Q: The target ends in a methionine, a flexible, oily side chain at the tip of the chain. What protein is this, and what is set against it?

A: It is ribosomal protein uL29 from Candidatus Levybacteria, paired with an antibody Fv. All structures and outcomes here are computed, and none has been checked by experiment.

Q: Here are the sequences.

Target: MKKNELVDLKGKTTDELRRLLLEKREELGKLKIDLSRAKSKDVNQVRNERKDIARILTILSIKEGEQSRSRQMRDEAM

Starting Fv: VH: EVQLVESGGGLVQPGGSLRLSCAASGFTVSSYLIHWVRQAPGKGLEWVASIYAGKGRTSYADSVKGRFTISADTSKNTAYLQMNSLRAEDTAVYYCARLEELTDDGLFVLTLDYWGQGTLVTVSS VL: DIQMTQSPSSLSASVGDRVTITCRASQSFSAGLAWYQQKPGSAPSLLIYSATRLHSGVPSRFSGSRSGTDFTLTISSLQPEDFATYYCQQNWSRRRATFGQGTKVEIK

Predicted structure:
Amino acid sequence: MKKNELVDLKGKTTDELRRLLLEKREELGKLKIDLSRAKSKDVNQVRNERKDIARILTILSIKEGEQSRSRQMRDEAM
Amino acid sequence: EVQLVESGGGLVQPGGSLRLSCAASGFTVSSYLIHWVRQAPGKGLEWVASIYAGKGRTSYADSVKGRFTISADTSKNTAYLQMNSLRAEDTAVYYCARLEELTDDGLFVLTLDYWGQGTLVTVSS
Amino acid sequence: DIQMTQSPSSLSASVGDRVTITCRASQSFSAGLAWYQQKPGSAPSLLIYSATRLHSGVPSRFSGSRSGTDFTLTISSLQPEDFATYYCQQNWSRRRATFGQGTKVEIK
């Protein structure tokens, strides 16, 4: 994943990231099937999709942590 | 439709008193935090006080604590700033503003979304 | 309380210039930061909320970004109507507001 694509990921909402994650997981599934059926020999596509999924999950974890802290602070300030 | 209109500014001598009004329309004043923010001539914005009349909560900046009192009259849908023991450094345009609480991607975000036009208070001998 | 340090205090620029204004918070916080524009004789108006979100009706040449405790307002191509003073603002609690000291953008 390119540097500017990573910056774009950090700018997405958690809903957008979850939708992208679903799409990436579906694509990974298709690539695995093609590899197992000898339609493709490109193991790098599988590796790259896994790296993209890992990056999305990391960004989601960070954003979800921020959301949890924000809810806690709002409740404490009430 | 949401409007805030300040009034009550004027010229007053040091040590004097003045009461500012912030008349609200298009919303119920007791349902929102109302802030007073002032701006001395040629200077930046300085928060002064806030009131949440619905919960009976007030807060004051250290620079005005003990001298200024913020209040609200829900029947007139109006907030007030009573200013006592005025000093030259209190000379400013006084704005009232409404605090809006928004949610953005699960984060609570606080903004002053509506401001009045301001009322000038001049404290001078 | 969280202090906001805004820089520069003023700048001179020409129409078409890219302008960058920064605001640094004294501590990390989870709430977003707002940017306001104020023209002479008028009350401040909201430009950006939650550090990066444009308020309704704000032109797309305005943008906001965040890196840790550093917040940036950028005007990609300065227009004549953009000569104004800009303030960052943060509310840690609902009952207090904290403003940066302001940045005056003047015509060169």

How do they meet?

A: Numbering is sequential along each chain. HC and LC mark the antibody's heavy and light chains, and unmarked residues are the target's. CDR-H3 lies along the target's last helix: HC Leu107 against Glu66, Gln67 and Ser70, and HC Phe108 against Arg71 and Arg74. HC Glu101 forms a salt bridge with Arg74, and HC Asp105 hydrogen-bonds to Thr14. HC Arg57 bonds to the backbone of the terminal Met78, while LC Trp92 rests on Met73.

Q: What does LC S30D do?

A: Computed binding goes down. In CDR-L1, LC Ser30 only grazes Glu66 and Arg69. Aspartate gains a salt bridge with Arg69 but sits near the like-charged Glu66, and LC Trp92 loses Met73. Those costs probably outweigh the new bridge.

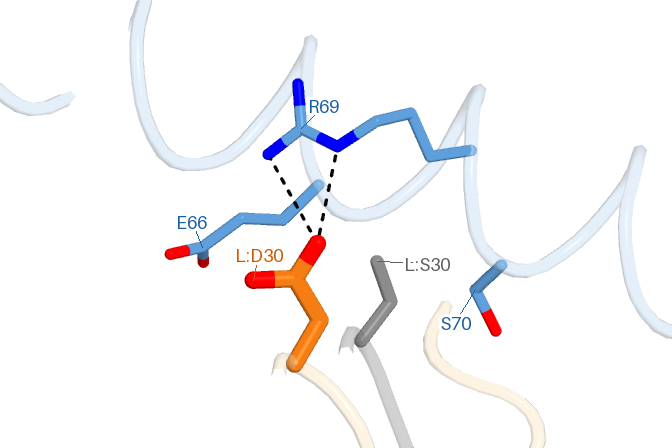
LC S30D near Glu66, Arg69 and Ser70, with the old side chain gray, the new one orange and target residues blue. Throughout, dashed lines are the polar contacts of just the one model drawn; a bond that most other predictions lack is treated as absent in the text.

Q: And HC D105K + L107R + F108L with LC R94Q?

A: This is expected to be a much weaker binder, and it has no reliable placement on the target. Reversing the charge of HC Asp105 may break its bonds to Thr14, but the two hydrophobic contacts along the helix change too, so the cause is unclear.

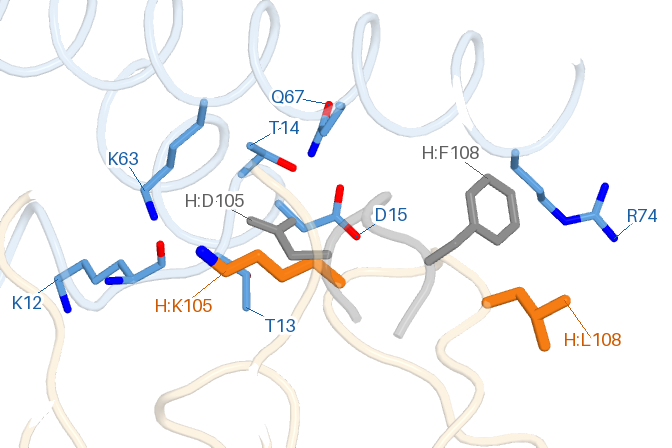
HC D105K + F108L laid onto the earlier pose, near Thr14, Lys63, Gln67 and Arg74.

Q: What about HC E101I + L107F + F108L with LC S30T?

A: The calculation disfavors it. HC Ile101 touches Arg74 and Met78 but cannot form the salt bridge. HC Phe107 trades Ser70 for Lys63, HC Leu108 keeps the old contacts, and LC Thr30 skims Glu66. A new bridge from HC Asp105 to Lys63 does not rescue the set.

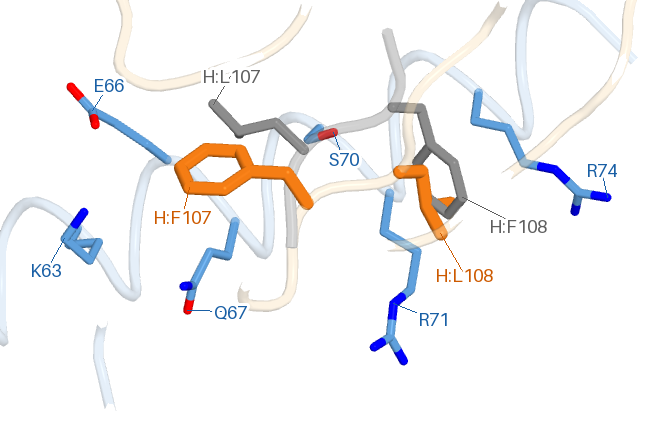
HC L107F + F108L beside Lys63, Glu66, Gln67, Ser70, Arg71 and Arg74.

Q: How does HC L33P with LC R94G fare?

A: Computed binding goes up, and this becomes the working design. In CDR-H1, HC Pro33 meets Met78, where leucine had no steady contact, and HC Leu110 joins it. In CDR-L3, LC Arg94 only brushed Met78, whereas glycine lies lightly against Met73, Glu76 and Ala77. Losing that bulk may let the helix end settle closer, though the mutations share the credit.

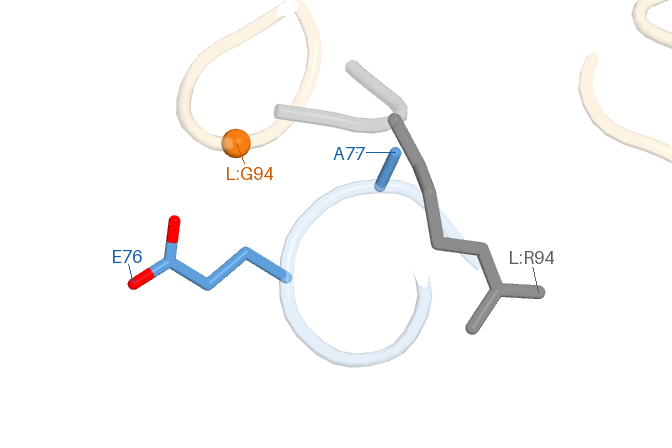
LC R94G near Glu76 and Ala77, with the old binder laid onto the new pose.

Q: What comes of HC L107Y?

A: The variant is expected to be a stronger binder, and the tyrosine is carried forward. It keeps leucine's contact with Glu66 and Gln67 and adds a hydrogen bond to Glu66. A ring with a hydroxyl plausibly suits this spot because it can both cover long polar side chains and bond to them.

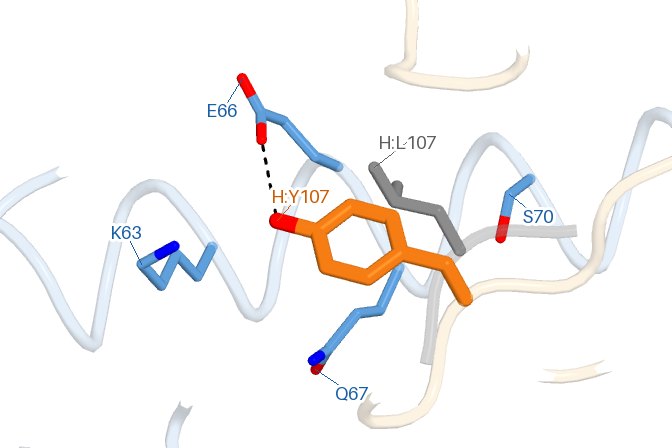
HC L107Y among Lys63, Glu66, Gln67 and Ser70.

Q: And LC F29W?

A: Computed binding is about the same, so the working design stands. LC Phe29 has no steady contact, whereas tryptophan spreads over Glu66, Arg69, Ser70 and Met73. However, HC Asp105 stops nestling against Thr14, which may cancel the gain.

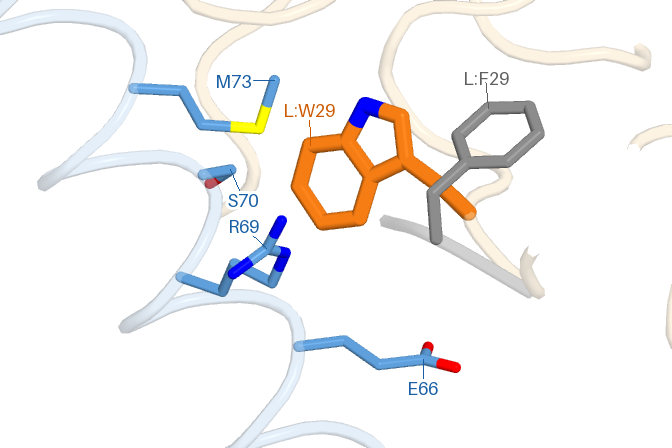
LC F29W facing Glu66, Arg69, Ser70 and Met73.

Q: What happens with HC P33L + K55R + T111G and LC G94K?

A: It is strongly disfavored by the calculation, and no dependable complex emerges. HC Pro33 and HC Lys55, both in contact with Met78, are replaced, and a long side chain returns to LC 94. Disruption around the target's tail is plausible, although HC Thr111, with no steady contact, could matter to loop shape.

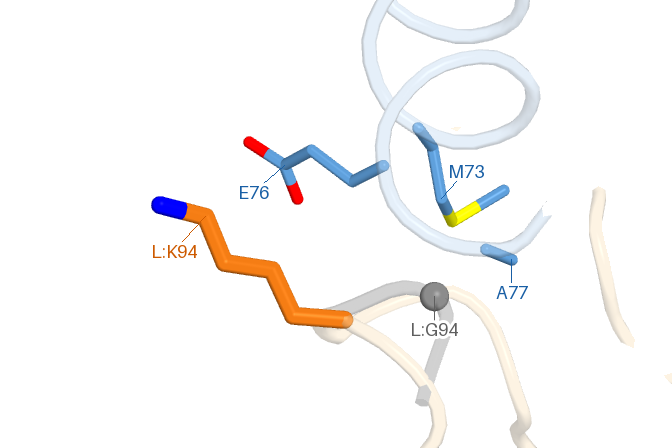
LC G94K laid onto the earlier pose, near Met73, Glu76 and Ala77.

Q: What of HC R57Y + E101N + Y107R with LC G94S?

A: Computed binding drops sharply. In CDR-H2, HC Tyr57 loses arginine's hydrogen bonds to the backbone of Asp75 and Glu76. HC Asn101 gives up the Arg74 salt bridge, and HC Arg107 the bond to Glu66. LC Ser94 presses against Glu76 and Ala77, apparently no substitute for those polar links.

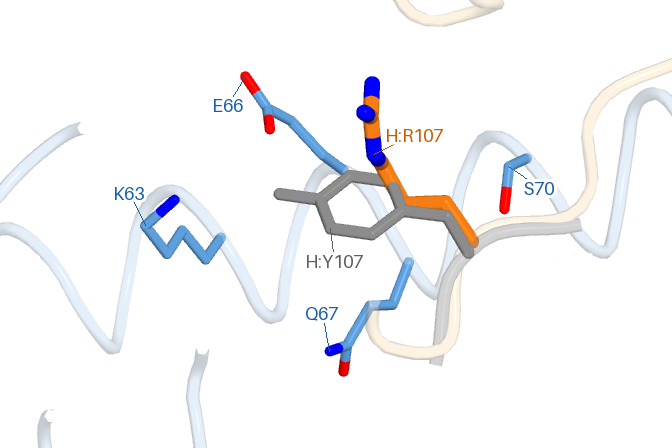
HC Y107R beside Lys63, Glu66, Gln67 and Ser70.

Q: And HC R57K + Y107V + F108R with LC N91F?

A: A weaker binder is expected. HC Lys57 keeps the bond to Glu76 but not Asp75, and the short HC Val107 loses Glu66. HC Arg108 lets go of Ser70 and Arg71, perhaps because positive charge fits poorly among the target's arginines. LC Phe91 gains firmer contact with Met73, without rescuing the variant.

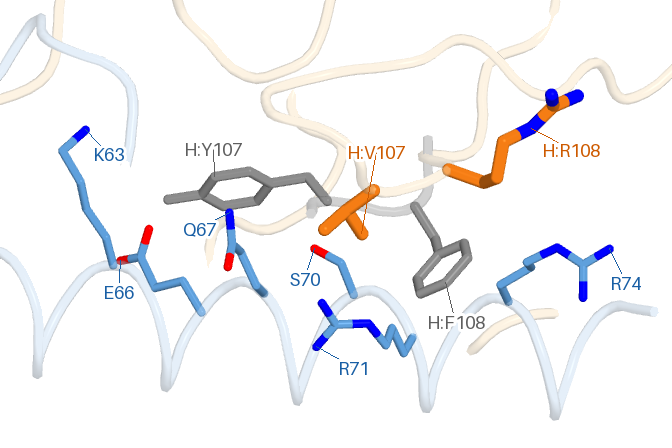
HC Y107V + F108R along Glu66, Gln67, Ser70, Arg71 and Arg74.

Q: How about HC K55R + Y107L + T111E with LC W92P?

A: The calculation disfavors this heavily. HC Arg55 preserves lysine's hold on Met78, and HC Glu111 stays clear of the target. HC Leu107 forfeits the Glu66 bond, undoing an earlier gain. LC Pro92 loses a light touch on Met73 and may also distort CDR-L3.

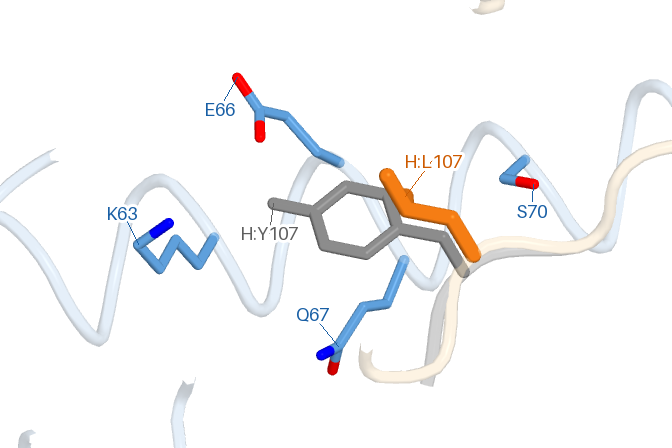
HC Y107L near Lys63, Glu66, Gln67 and Ser70.

Q: What do HC E101Y + F108Y and LC A31K + G32L do?

A: The set is favored by the calculation and becomes the working design. HC Tyr101 lies against Arg74 without the salt bridge, so that bridge is dispensable here; an aromatic ring can pair well with arginine. HC Tyr108 keeps phenylalanine's contacts, LC Leu32 just reaches Ser70, and LC Lys31 has no steady partner. The contacts do not clearly explain the gain.

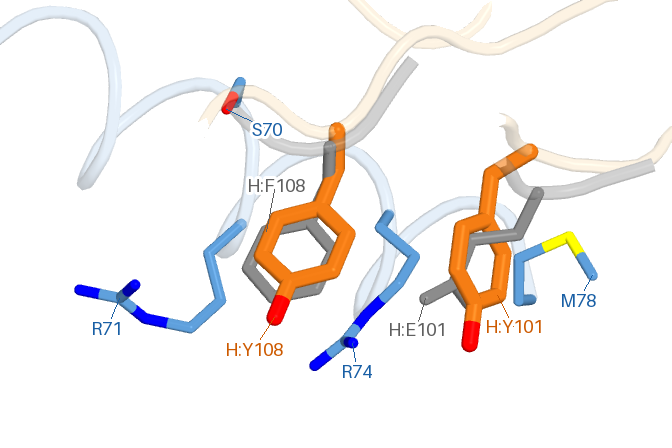
HC E101Y + F108Y around Ser70, Arg71, Arg74 and Met78.

Q: And HC G106Y + Y108Q with LC S30G + N91F?

A: Computed binding rises, and all of these enter the working design. HC Gly106 only grazed Gln67 and Ser70. Tyrosine spans Thr14, Asp15 and Gln67 and hydrogen-bonds to Asp15, linking two target helices, which is a plausible but unisolated source of the gain. HC Gln108 keeps the ring's contacts, LC Gly30 eases off Glu66, and LC Phe91 skims Met73. Salt bridges also appear from framework LC Arg66 to the target's Glu66 and from HC Asp105 to Lys63.

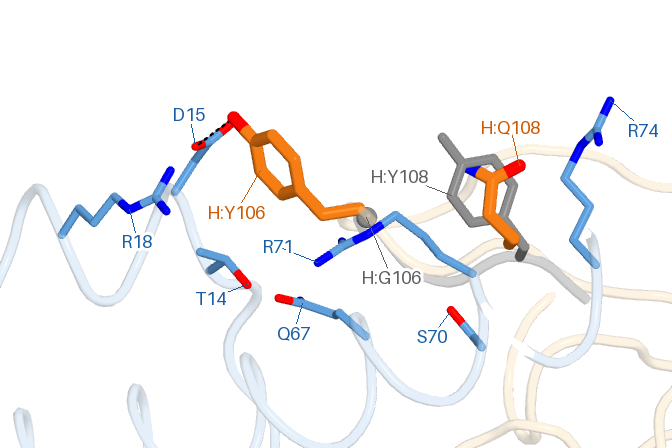
HC G106Y + Y108Q with Thr14, Asp15, Gln67, Ser70, Arg71 and Arg74.

Q: What follows from HC L99A + D105S with LC F91V + S93G?

A: It is expected to be a far weaker binder, with no trustworthy docking. Serine lacks the charge HC Asp105 offers Lys63 and may not sustain its bonds to Thr14. The other replaced residues touch the target's tail only lightly, though shrinking them could loosen the loops.

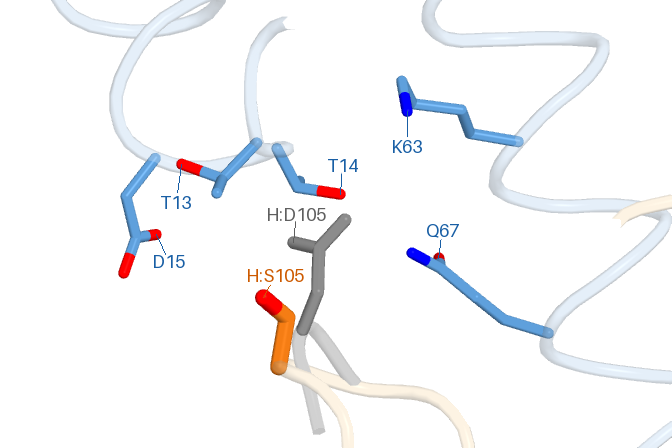
HC D105S laid onto the earlier pose, near Thr13, Thr14, Lys63 and Gln67.

Q: And HC Y101R + L110M with LC G30S + F91L?

A: Computed binding falls steeply, and the placement becomes uncertain. HC Arg101 would put positive charge beside Arg74 where a ring lay, and HC Met110 replaces the leucine against Met73 and Ala77. The LC positions make only faint contacts. Repulsion is one possible cause.

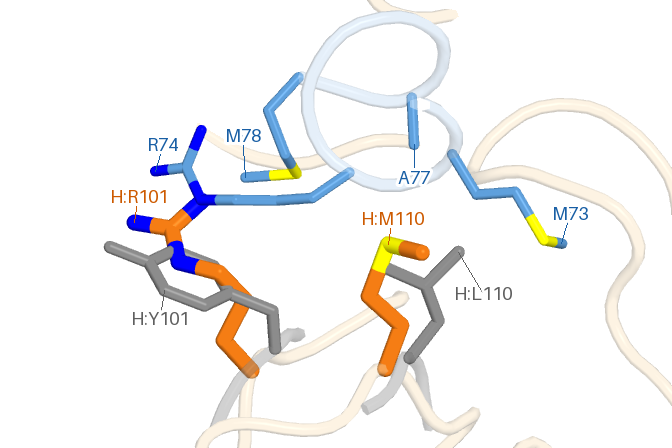
HC Y101R + L110M laid onto the earlier pose, near Met73, Arg74, Ala77 and Met78.

Q: What about HC Y52L + D105S with LC G30P + F91Y?

A: The calculation strongly disfavors it and finds no convincing arrangement. The aspartate facing Thr14 and Lys63 is removed again, along with the HC Tyr52 ring against Met78. Proline may also strain CDR-L1, so the aspartate cannot take all the blame.

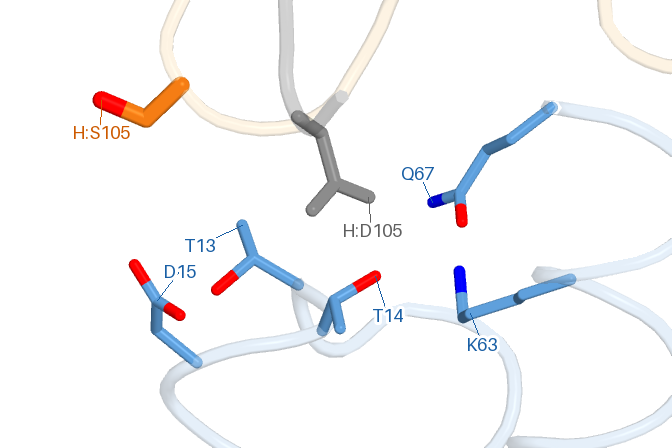
HC D105S laid onto the earlier pose, beside Thr14, Asp15, Lys63 and Gln67.

Q: What does LC G94T do?

A: Computed binding goes far down, and this mutation alone leaves the pose unreliable. LC Gly94 sits close to Met73, Glu76 and Ala77. A branched side chain may crowd them, or the loop may need glycine's backbone freedom. The starting design accommodates arginine here, so the constraint probably depends on the surrounding fit.

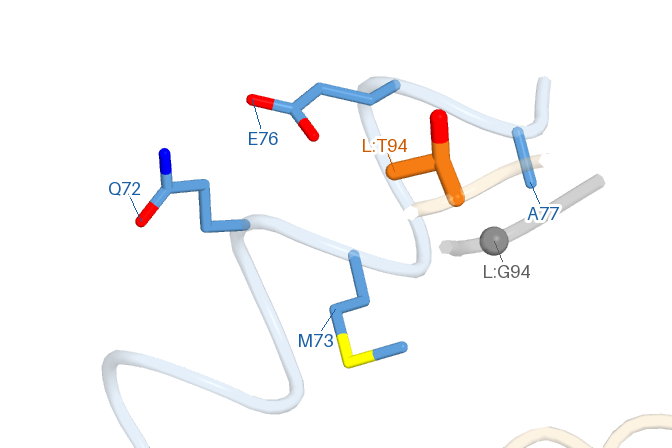
LC G94T near Gln72, Met73, Glu76 and Ala77.

Q: And HC R57L + Y106T with LC G94M + R95M?

A: A much weaker binder is expected, with no settled position on the target. Leucine and methionine side chains cannot replace the bonds that HC Arg57 and LC Arg95 make to the backbone around Glu76. HC Thr106 is probably too short to span Asp15 and Gln67, and LC 94 again gains bulk.

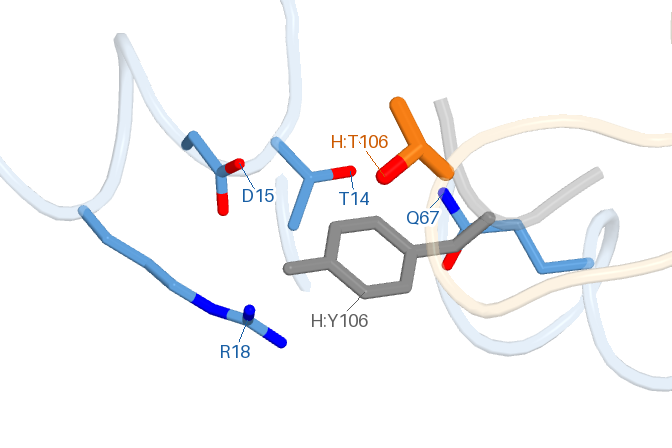
HC Y106T laid onto the earlier pose, near Thr14, Asp15, Arg18 and Gln67.

Q: How does HC Y106G + Y107L + Q108F with LC G94Y fare?

A: It is heavily disfavored by the calculation. The HC mutations restore starting residues, losing the bonds to Asp15 and Glu66, although HC Phe108 keeps glutamine's contacts. LC Tyr94 leans on Met73 and Glu76, while HC Arg57 loses Asp75 and the bridge to Lys63 disappears.

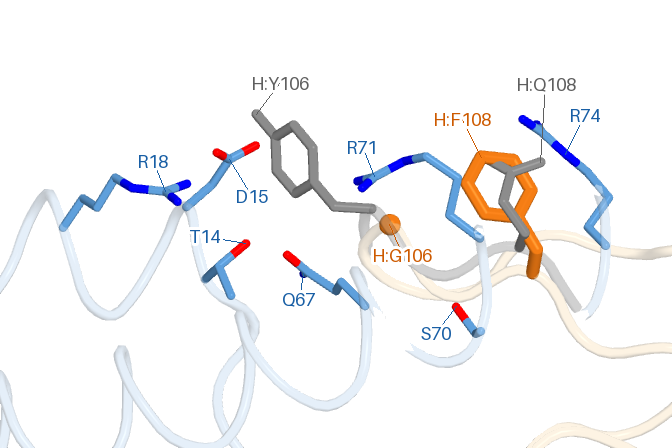
HC Y106G + Q108F near Thr14, Asp15, Gln67, Ser70, Arg71 and Arg74.

Q: Which design comes out best?

A: The one carrying HC L33P + E101Y + G106Y + L107Y + F108Q and LC S30G + A31K + G32L + N91F + R94G. It is expected to be a far stronger binder than the start, and its interface is predicted with confidence.

Final Fv: VH: EVQLVESGGGLVQPGGSLRLSCAASGFTVSSYPIHWVRQAPGKGLEWVASIYAGKGRTSYADSVKGRFTISADTSKNTAYLQMNSLRAEDTAVYYCARLEYLTDDYYQVLTLDYWGQGTLVTVSS VL: DIQMTQSPSSLSASVGDRVTITCRASQSFGKLLAWYQQKPGSAPSLLIYSATRLHSGVPSRFSGSRSGTDFTLTISSLQPEDFATYYCQQFWSGRRATFGQGTKVEIK

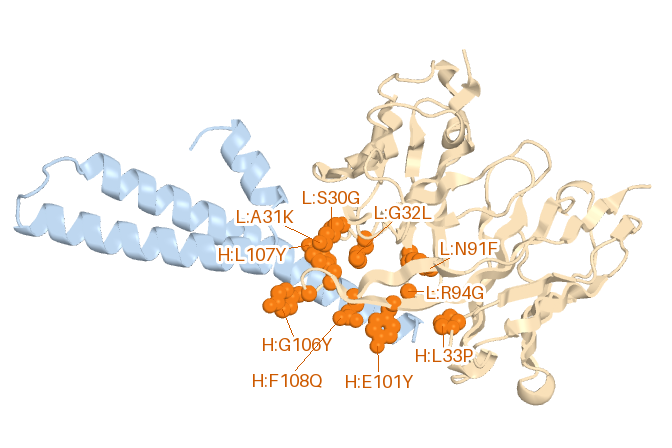
The whole final complex, with the target pale blue, the binder pale orange and side chains that differ from the start as orange spheres.

Q: What does this target want from a binder?

A: The predictions favor a CDR-H3 that links both helices: aspartate at HC 105 for Thr14 and Lys63, and tyrosines at HC 106 and 107 to bond with Asp15 and Glu66. Near Arg74 they favor uncharged residues, tyrosine at HC 101 and glutamine or a ring at HC 108, where the bond to Ser70 comes from the backbone. At the tail, HC Pro33, HC Tyr52 and HC Lys55 surround Met78, HC Leu110 covers Met73 and Ala77, and HC Arg57 and LC Arg95 bond to the target's backbone.

Single mutations give the firmest advice: use tyrosine at HC 107, keep glycine rather than threonine at LC 94, and avoid aspartate at LC 30, beside Glu66. Combined mutations suggest, less surely, avoiding positive charge facing Arg74 and leaving HC Asp105 and HC Arg57 in place.